# A nanobody against a helical face of a DUF3788 protein

The nanobody covered a mostly helical surface on a DUF3788 domain-containing protein from Bacteroidota. A helix near the target's C-terminus ran through the site, flanked by an earlier helix and a short loop, and presented a mixture of charged, polar and hydrophobic side chains.

Target sequence: MDDLSIFPDKAKKPTENNLASKLGKTHDLWKKINSLVLEKYPEGAEEWFYSGKKYGWNYRIKDKKRAIIYFSPRDNFFKAGFIFGNRALKDIMESTISDTIKEELRRAPKYGEGTGLRLDIINDGIIPDIEQLINFKLKY

Starting nanobody sequence: QLQLVESGGGLVQAGGSMRLSCAASRNITRAVVGWHRQAPGKQRELVAKIYKEFINYADSVKGRFTISRDNTKNTVYLQMNSLKVEDTAVYYCAAHDFDTVKTYWGQGTQVTVSS

Backbone model:
């Protein structure tokens, strides 16, 4: 299932070695994105969290009121997740963010929490977009 | 404020080449700089962008266009080869500055590709 973490067992909270093993080459990208967030917001609270059998163990970096970014580990890649409010969305649409991402956000259903975005992190080509998205998330 | 000034546009025959320049008023090493284009009646689309060692292109221009940056001149270039009539558009330079968290746009330069 596209929603299930590579770490599905509630009794087995992931370790750094578990993560490195499952992500393979993309583990460097996970660390890079983590660093990009913490460089901008050093007080970010990092945590693994278990969201039931459907989702398994996932990871997030939070400020005091919301998650800044979600990480969803998979087999040799991971997904990066964001939820954006309307002000951030407007900035994203008026920016240099890739058109594929803008189109996904246009099609996404809107909820009370905002508009969700999940991106597959397979190689470093997406890093400029990710850094911009972190900036927009932290602005509001 | 960051000001961006495009140059190099004009009329070119299909199959030809043209180079656009985007001169920034200050250092852009902490910015994502992109070329966008807008053809009449169409939405503006990203053509290419550059940030540090990362470069991305739209599928429609891969292999034909090359973006590059000269940080000593605060300038980003777009080399356009094998131009097609469908490349006709106003080309805009844009920069997302990570320090101000703002996107700055140039005024645009017309590129017209004739058959």
């Amino acid at each position: 299932m596209d929603d299930l973490s590579i770490f599905p067992d509630k009794a087995k909270k992931p370790t750094e070695n578990n993560l490195a093993s499952k992500l393979g080459k993309t583990h460097d990208l996970w660390k890079k994105i983590n660093s990009l967030v913490l460089e901008k917001y050093p007080e970010g609270a990092e945590e693994w969290f278990y969201s039931g059998k459907k989702y398994g163990w996932n990871y997030r970096i939070k400020d005091k009121k919301r998650a800044i970014i979600y990480f969803s580990p998979r087999d040799n890649f991971f997904k990066a997740g964001f939820i954006f409010g309307n002000r951030a969305l407007k900035d994203i649409m008026e920016s240099t963010i890739s058109d594929t991402i803008k189109e996904e956000l246009r099609r996404a259903p809107k909820y009370g929490e905002g508009t969700g975005l999940r991106l597959d992190i397979i190689n470093d080509g997406i890093i400029p977009d990710i850094e911009q998205l972190i900036n927009f998330k932290l602005k509001y | 404020q960051l000001q961006l000034v495009e140059s190099g546009g004009g009329l070119v025959q299909a199959g030809g080449s043209m180079r656009l320049s985007c001169a920034a008023s200050r250092n852009i090493t902490r910015a994502v700089v992109g070329w966008h284009r807008q053809a009449p009646g169409k939405q503006r689309e990203l053509v290419a962008k550059i940030y540090k060692e990362f470069i991305n292109y739209a599928d429609s221009v891969k292999g034909r266009f090359t973006i590059s940056r000269d940080n000593t001149k605060n300038t980003v270039y777009l080399q356009m080869n094998s131009l097609k009539v469908e490349d006709t558009a106003v080309y805009y330079c844009a920069a997302h500055d990570f320090d101000t968290v703002k996107t700055y746009w140039g005024q645009g330069t017309q590129v017209t590709v004739s058959s």

All structures and binding outcomes described here were computed by a model, and none was measured. Each round was built on, and compared with, the best design so far. Residues are numbered sequentially along each chain rather than by an antibody scheme.

## Round 1: T to Y at position 103

Replacing T with Y at position 103, in CDR3, was predicted to be strongly deleterious. The threonine had rested against S95 in the target's loop, whereas the tyrosine variant could not be placed reliably on the target. A large ring probably did not fit there, and T103 was retained.

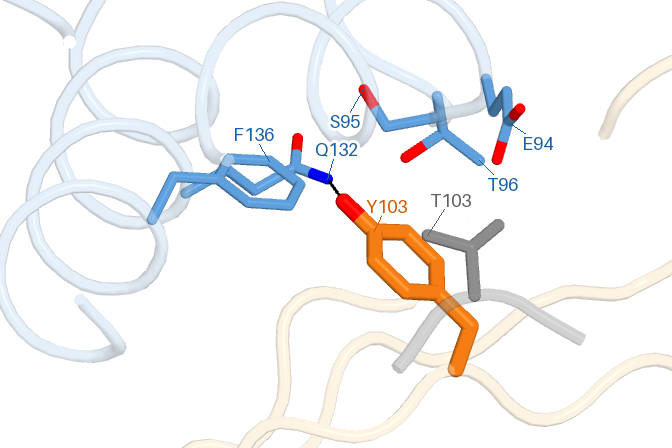
T to Y at position 103, with the old side chain in gray, the new one in orange, and target residues including E94, S95 and T96 in blue. The close-ups each come from a single predicted structure, whose polar contacts are dashed; the text counts only contacts that most of the models share.

## Round 2: V to T at position 32 and Y to F at position 51

Together, V to T at position 32 in CDR1 and Y to F at position 51 in CDR2 were expected to enhance affinity. Binder V32 had touched target Q132, while the threonine hydrogen-bonded to target E131. Binder F51 gave up the tyrosine's hydrogen bond to E131, stayed against target P128 and E131, and reached target L36, a suitable partner for a nonpolar ring.

Elsewhere, binder H36 met target T96, and binder K49 engaged target P128 and Q132, while binder L46 and F98 lost contacts. This round alone could not apportion the credit, and both substitutions were carried forward.

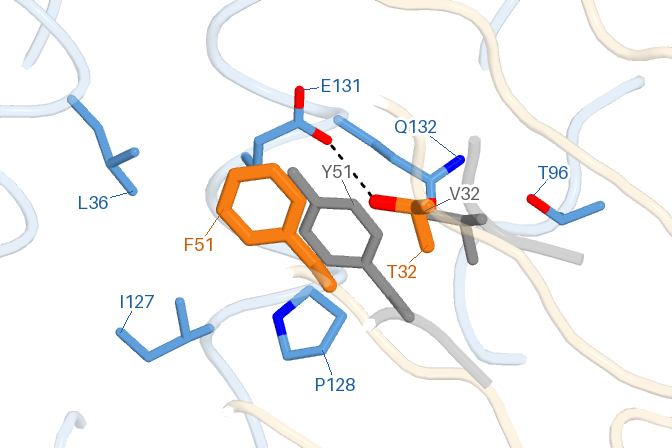
V to T at position 32 and Y to F at position 51, with target L36, P128, E131 and Q132.

## Round 3: I to Y at position 55

With I to Y at position 55, in CDR2, the design ranked better, and the tyrosine was kept. Both side chains only grazed target G125 and P128, although the neighbouring binder residue N56 now settled against G125. The direct contacts did not explain the gain, which may have come from a small adjustment of the CDR.

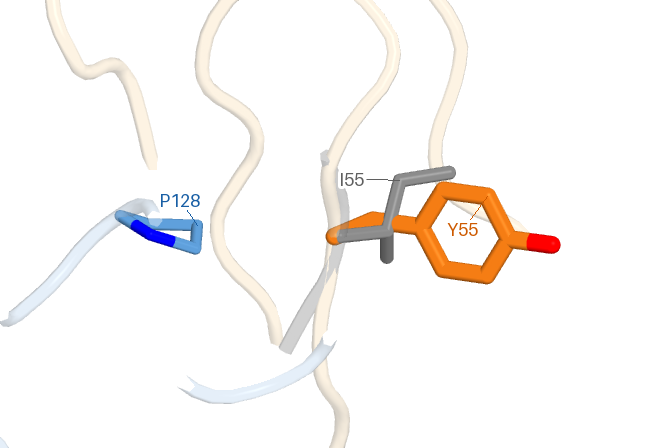
I to Y at position 55, near target P128.

## Round 4: H to F at position 96

H to F at position 96, in CDR3, was expected to reduce affinity and was not adopted. The histidine had hydrogen-bonded to target Q132 and N135 while lying against F136. Phenylalanine touched all three but could form neither bond. This suggested that the target's two amide side chains favored a polar partner over ring packing alone.

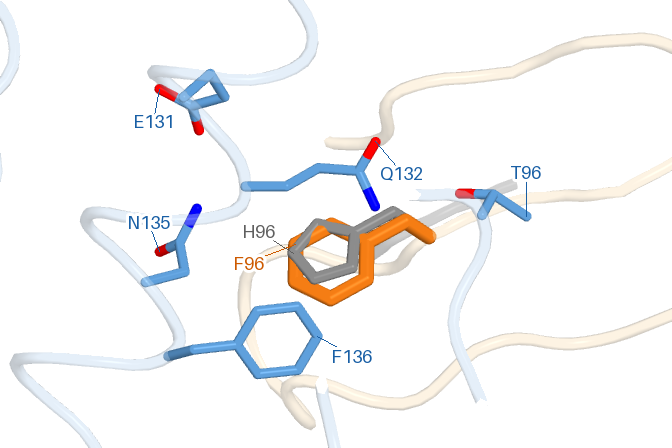
H to F at position 96, with target Q132, N135 and F136.

## Round 5: V to Y at position 101

V to Y at position 101, in CDR3, made the nanobody much less likely to bind, by the model. Valine had fitted against target N135, F136 and K139, whereas tyrosine lost the contact with F136. A compact, branched side chain seemed better matched to this stretch of helix, and valine stayed.

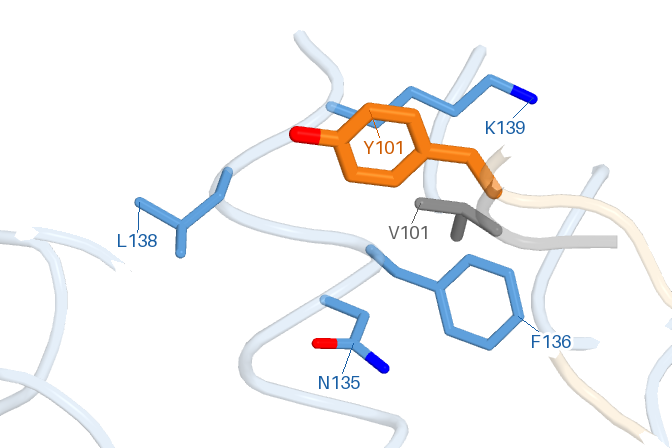
V to Y at position 101, beside target N135, F136, L138 and K139.

## Round 6: F to Y at position 54

F to Y at position 54, in CDR2, was predicted to be neutral. Either ring lay against target K32, D124, I127 and P128, and the added hydroxyl found no new partner. The shared aromatic ring apparently supplied what this patch needed. The best design so far kept phenylalanine.

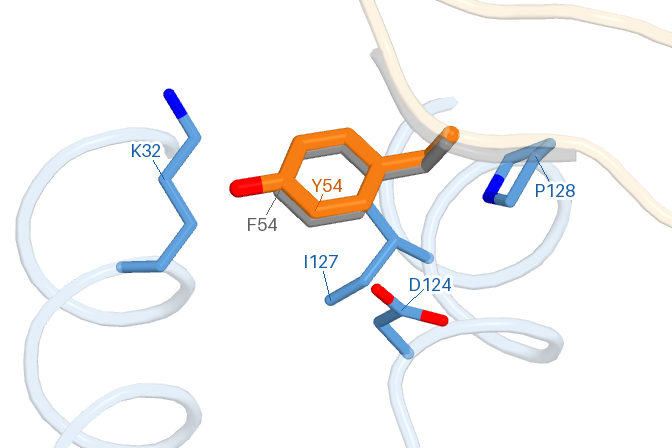
F to Y at position 54, with target K32, D124, I127 and P128.

## Round 7: Y to H at position 55 and V to Y at position 101

Combining Y to H at position 55 with V to Y at position 101 gave a design that ranked far worse, and neither was kept. Histidine, like tyrosine, only brushed target G125 and P128. Binder Y101 reached target K40 this time but again lost target F136. Because Y101 alone had been strongly deleterious in the predictions, it could account for the result, leaving the effect of H55 unresolved.

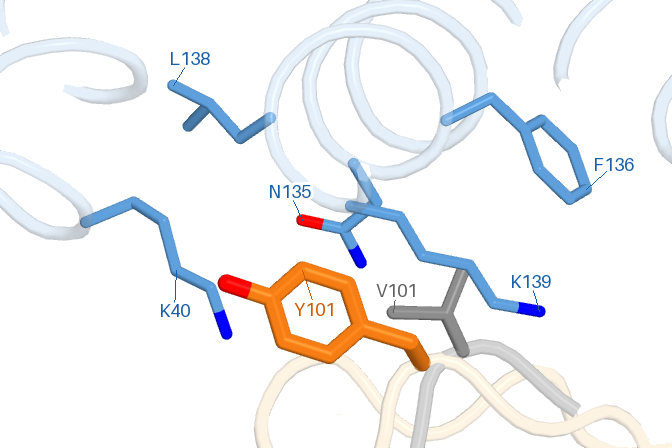
V to Y at position 101, with target K40, N135, F136 and K139.

## Round 8: T to Q at position 32

T to Q at position 32 was expected to reduce affinity sharply. Glutamine exchanged the threonine's hydrogen bond to target E131 for bonds to target Q132 and the backbone of P128. Meanwhile binder K49 lost its own bond to Q132, and binder N56 its packing against target G125, although CDR3 gained contacts. The longer side chain may have crowded the centre of the interface at a cost that new hydrogen bonds could not repay. It was set aside.

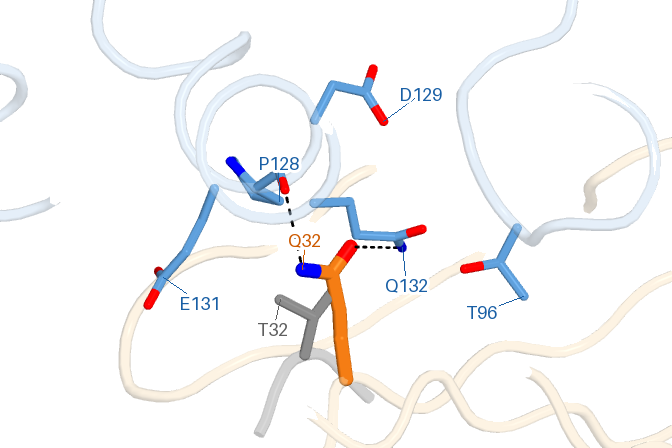
T to Q at position 32, among target P128, D129, E131 and Q132.

## Round 9: A to D at position 94

After A to D at position 94, at the base of CDR3, the design ranked about the same. Both residues made only glancing contact with target T96, and the carboxylate gained no partner on the target. The model tolerated the charge without favoring it, so alanine remained.

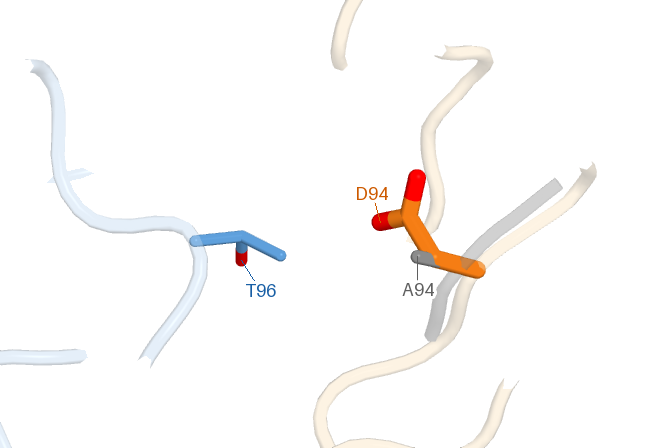
A to D at position 94, near target T96.

## Round 10: A to L at position 94

A to L at position 94 was predicted to be highly deleterious and was dropped. Alanine had scarcely reached target T96, yet with leucine the model found no dependable arrangement of the complex. Since aspartate had been tolerated, leucine's greater bulk or hydrophobicity may have disturbed the base of the loop, though no contacts were available to confirm this.

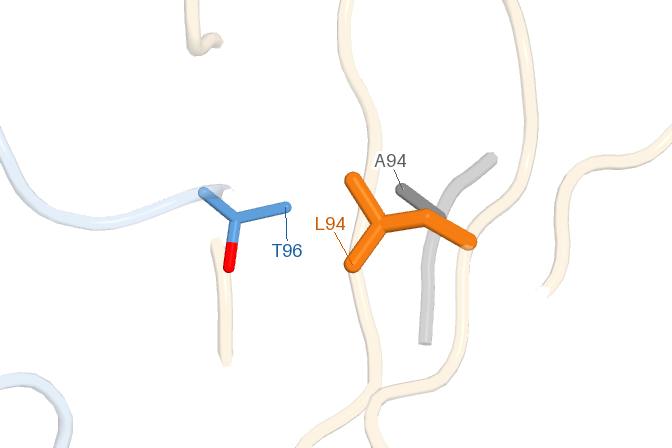
A to L at position 94, near target T96.

## Round 11: T to Y at position 32 and F to D at position 98

T to Y at position 32, paired with F to D at position 98 in CDR3, left the nanobody far less likely to bind, by the model. Binder T32 had engaged target E131 and Q132, while binder F98 had skimmed target K40, E131 and N135. The variant's position on the target was uncertain. Crowding at position 32 would agree with the glutamine result, but a new negative charge near E131 could also have contributed. Neither substitution was retained.

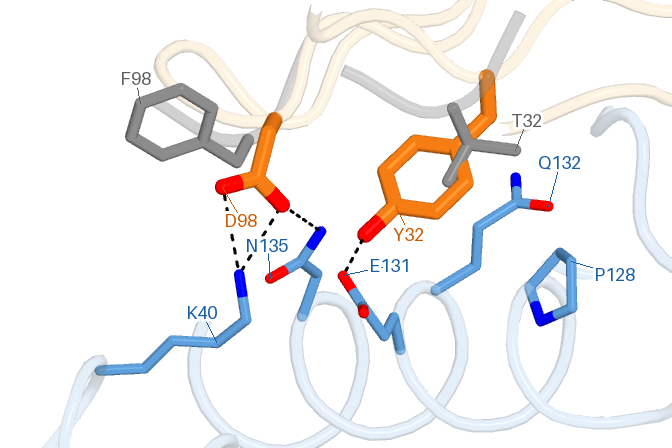
T to Y at position 32 and F to D at position 98, with target K40, E131, Q132 and N135.

## Round 12: T to V at position 32

T to V at position 32, a return to the starting residue, was predicted to be beneficial and was carried forward. Valine gave up the hydrogen bond to target E131 and instead packed against both E131 and Q132. Threonine and valine are close in size, so the gain suggested that burying a hydroxyl here cost more than its bond returned. It also pointed to F51 as the likely source of the improvement in round 2.

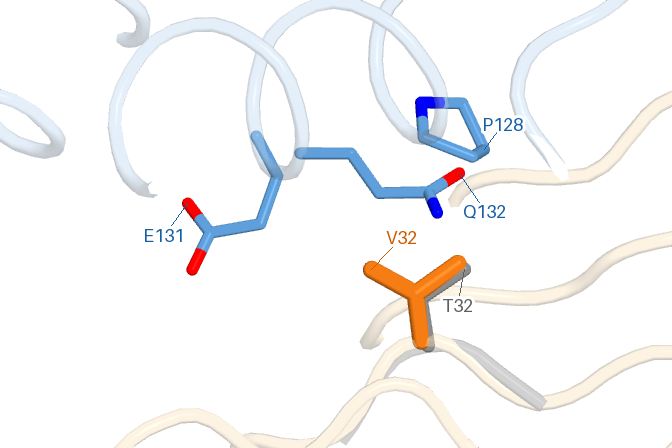
T to V at position 32, with target P128, E131 and Q132.

## Round 13: H to Q at position 96 and F to Y at position 98

H to Q at position 96 with F to Y at position 98 was expected to leave affinity about unchanged. Glutamine reproduced the histidine's packing against target Q132 and F136 and its hydrogen bond to N135. Binder Y98 lost the phenylalanine's contact with target K40 and lightly touched N135. Although the two effects were not separated, the result was consistent with a preference for hydrogen bonding at position 96. The pair was not carried forward.

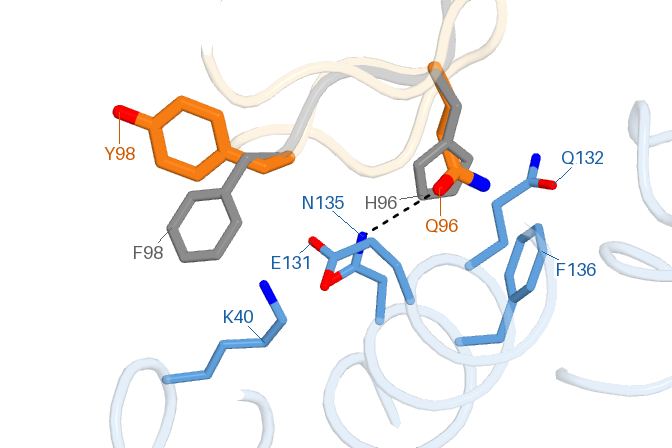
H to Q at position 96 and F to Y at position 98, with target K40, Q132, N135 and F136.

## Round 14: K to H at position 49

With K to H at position 49, in CDR2, the variant ranked better and became the best design so far. Histidine preserved the hydrogen bond to the backbone of target T96 and the contact with P128, but lost the lysine's salt bridge to target D129 and its bond to Q132.

Around the target's loop, binder V32 now touched T96, binder H36 hydrogen-bonded to it, and binder L46 met S98. Some other contacts disappeared, including a salt bridge from binder K52 to target E39. The shorter side chain may have let the loop seat more snugly, outweighing charge pairs that must shed water to form.

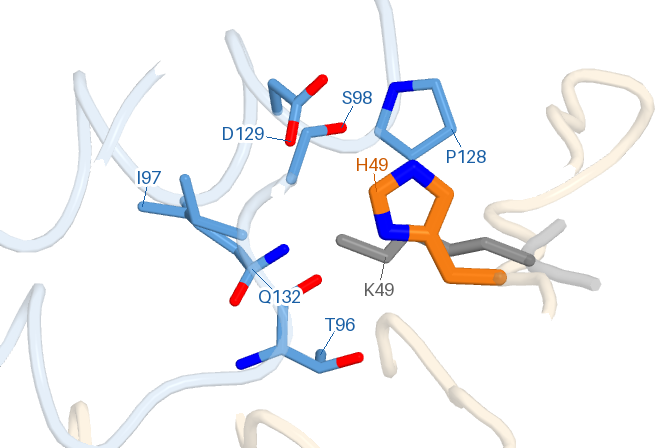
K to H at position 49, with target T96, S98, P128, D129 and Q132.

## Round 15: G to I at position 34 and F to I at position 98

G to I at position 34 in CDR1, together with F to I at position 98, was expected to reduce affinity greatly. The glycine had been just within reach of target T96, and the phenylalanine had leaned on target K40. No trustworthy complex emerged for the variant, and it was discarded. Isoleucine at position 34 may have filled space needed by the target's loop, but neither substitution was tested alone.

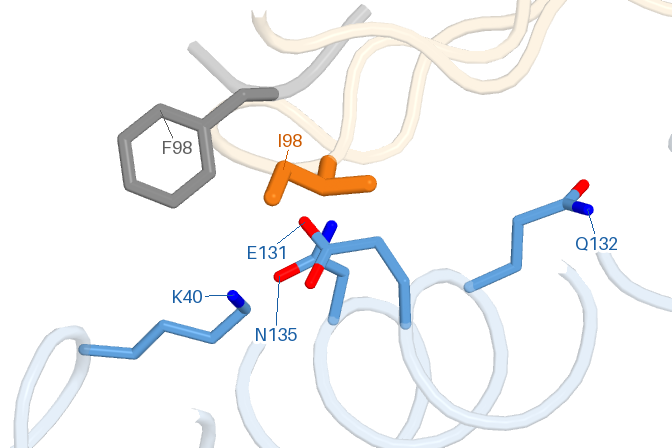
F to I at position 98, with the variant laid onto the earlier design's pose beside target K40, E131, Q132 and N135.

## Round 16: H to N at position 49

H to N at position 49 was predicted to be neutral, and histidine stayed. Asparagine maintained the bond to the backbone of target T96 and the contact with P128, and added a hydrogen bond to target D129. As with lysine, engaging D129 brought no evident advantage. A modestly sized polar residue that reached the loop backbone seemed sufficient.

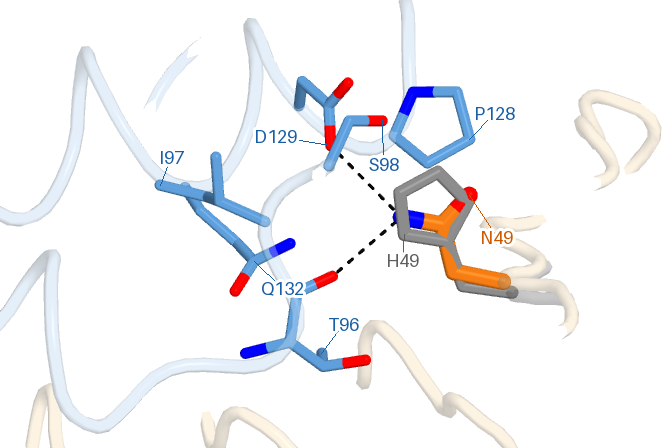
H to N at position 49, with target T96, P128 and D129.

## Round 17: F to Y at position 54

F to Y at position 54, now in a design carrying V32 and H49, again ranked about the same. Both rings covered target K32, D124, I127 and P128, so the intervening substitutions had apparently created no role for the hydroxyl. Phenylalanine was retained.

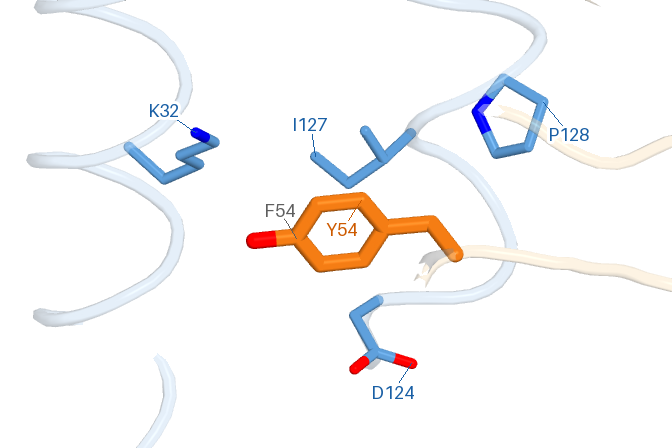
F to Y at position 54, beside target K32, D124, I127 and P128.

## The best design and what the target favored

The design from round 14 was the best overall and ranked far better than the start, with a confidently modelled interface. It carried K to H at position 49, Y to F at position 51 and I to Y at position 55, all in CDR2.

Final nanobody sequence: QLQLVESGGGLVQAGGSMRLSCAASRNITRAVVGWHRQAPGKQRELVAHIFKEFYNYADSVKGRFTISRDNTKNTVYLQMNSLKVEDTAVYYCAAHDFDTVKTYWGQGTQVTVSS

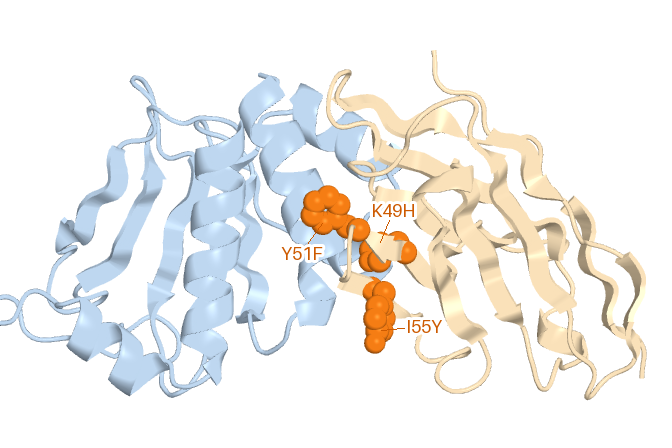
The whole final complex, with the target in pale blue, the binder in pale orange, and side chains that differ from the start as orange spheres.

Around target I127, P128 and E131, the predictions favored nonpolar packing from the binder: valine at position 32, phenylalanine at 51, and phenylalanine or tyrosine at 54. Tyrosine was preferred to isoleucine at 55 despite little direct contact. Hydrogen bonding appeared useful at binder position 49, where histidine or asparagine reached the backbone of target T96, and at binder position 96, where histidine or probably glutamine served target N135. Compact residues completed the interface, with binder V101 against target N135, F136 and K139, and binder T103 against target S95.

The predictions disfavored glutamine at binder position 32, leucine at 94, phenylalanine at 96, and tyrosine at 101 or 103. Tyrosine at 32, isoleucine at 34, and aspartate or isoleucine at 98 were suspect only as members of pairs. On this surface, the model generally favored a side chain of fitting size over one that merely added a hydrogen bond or salt bridge.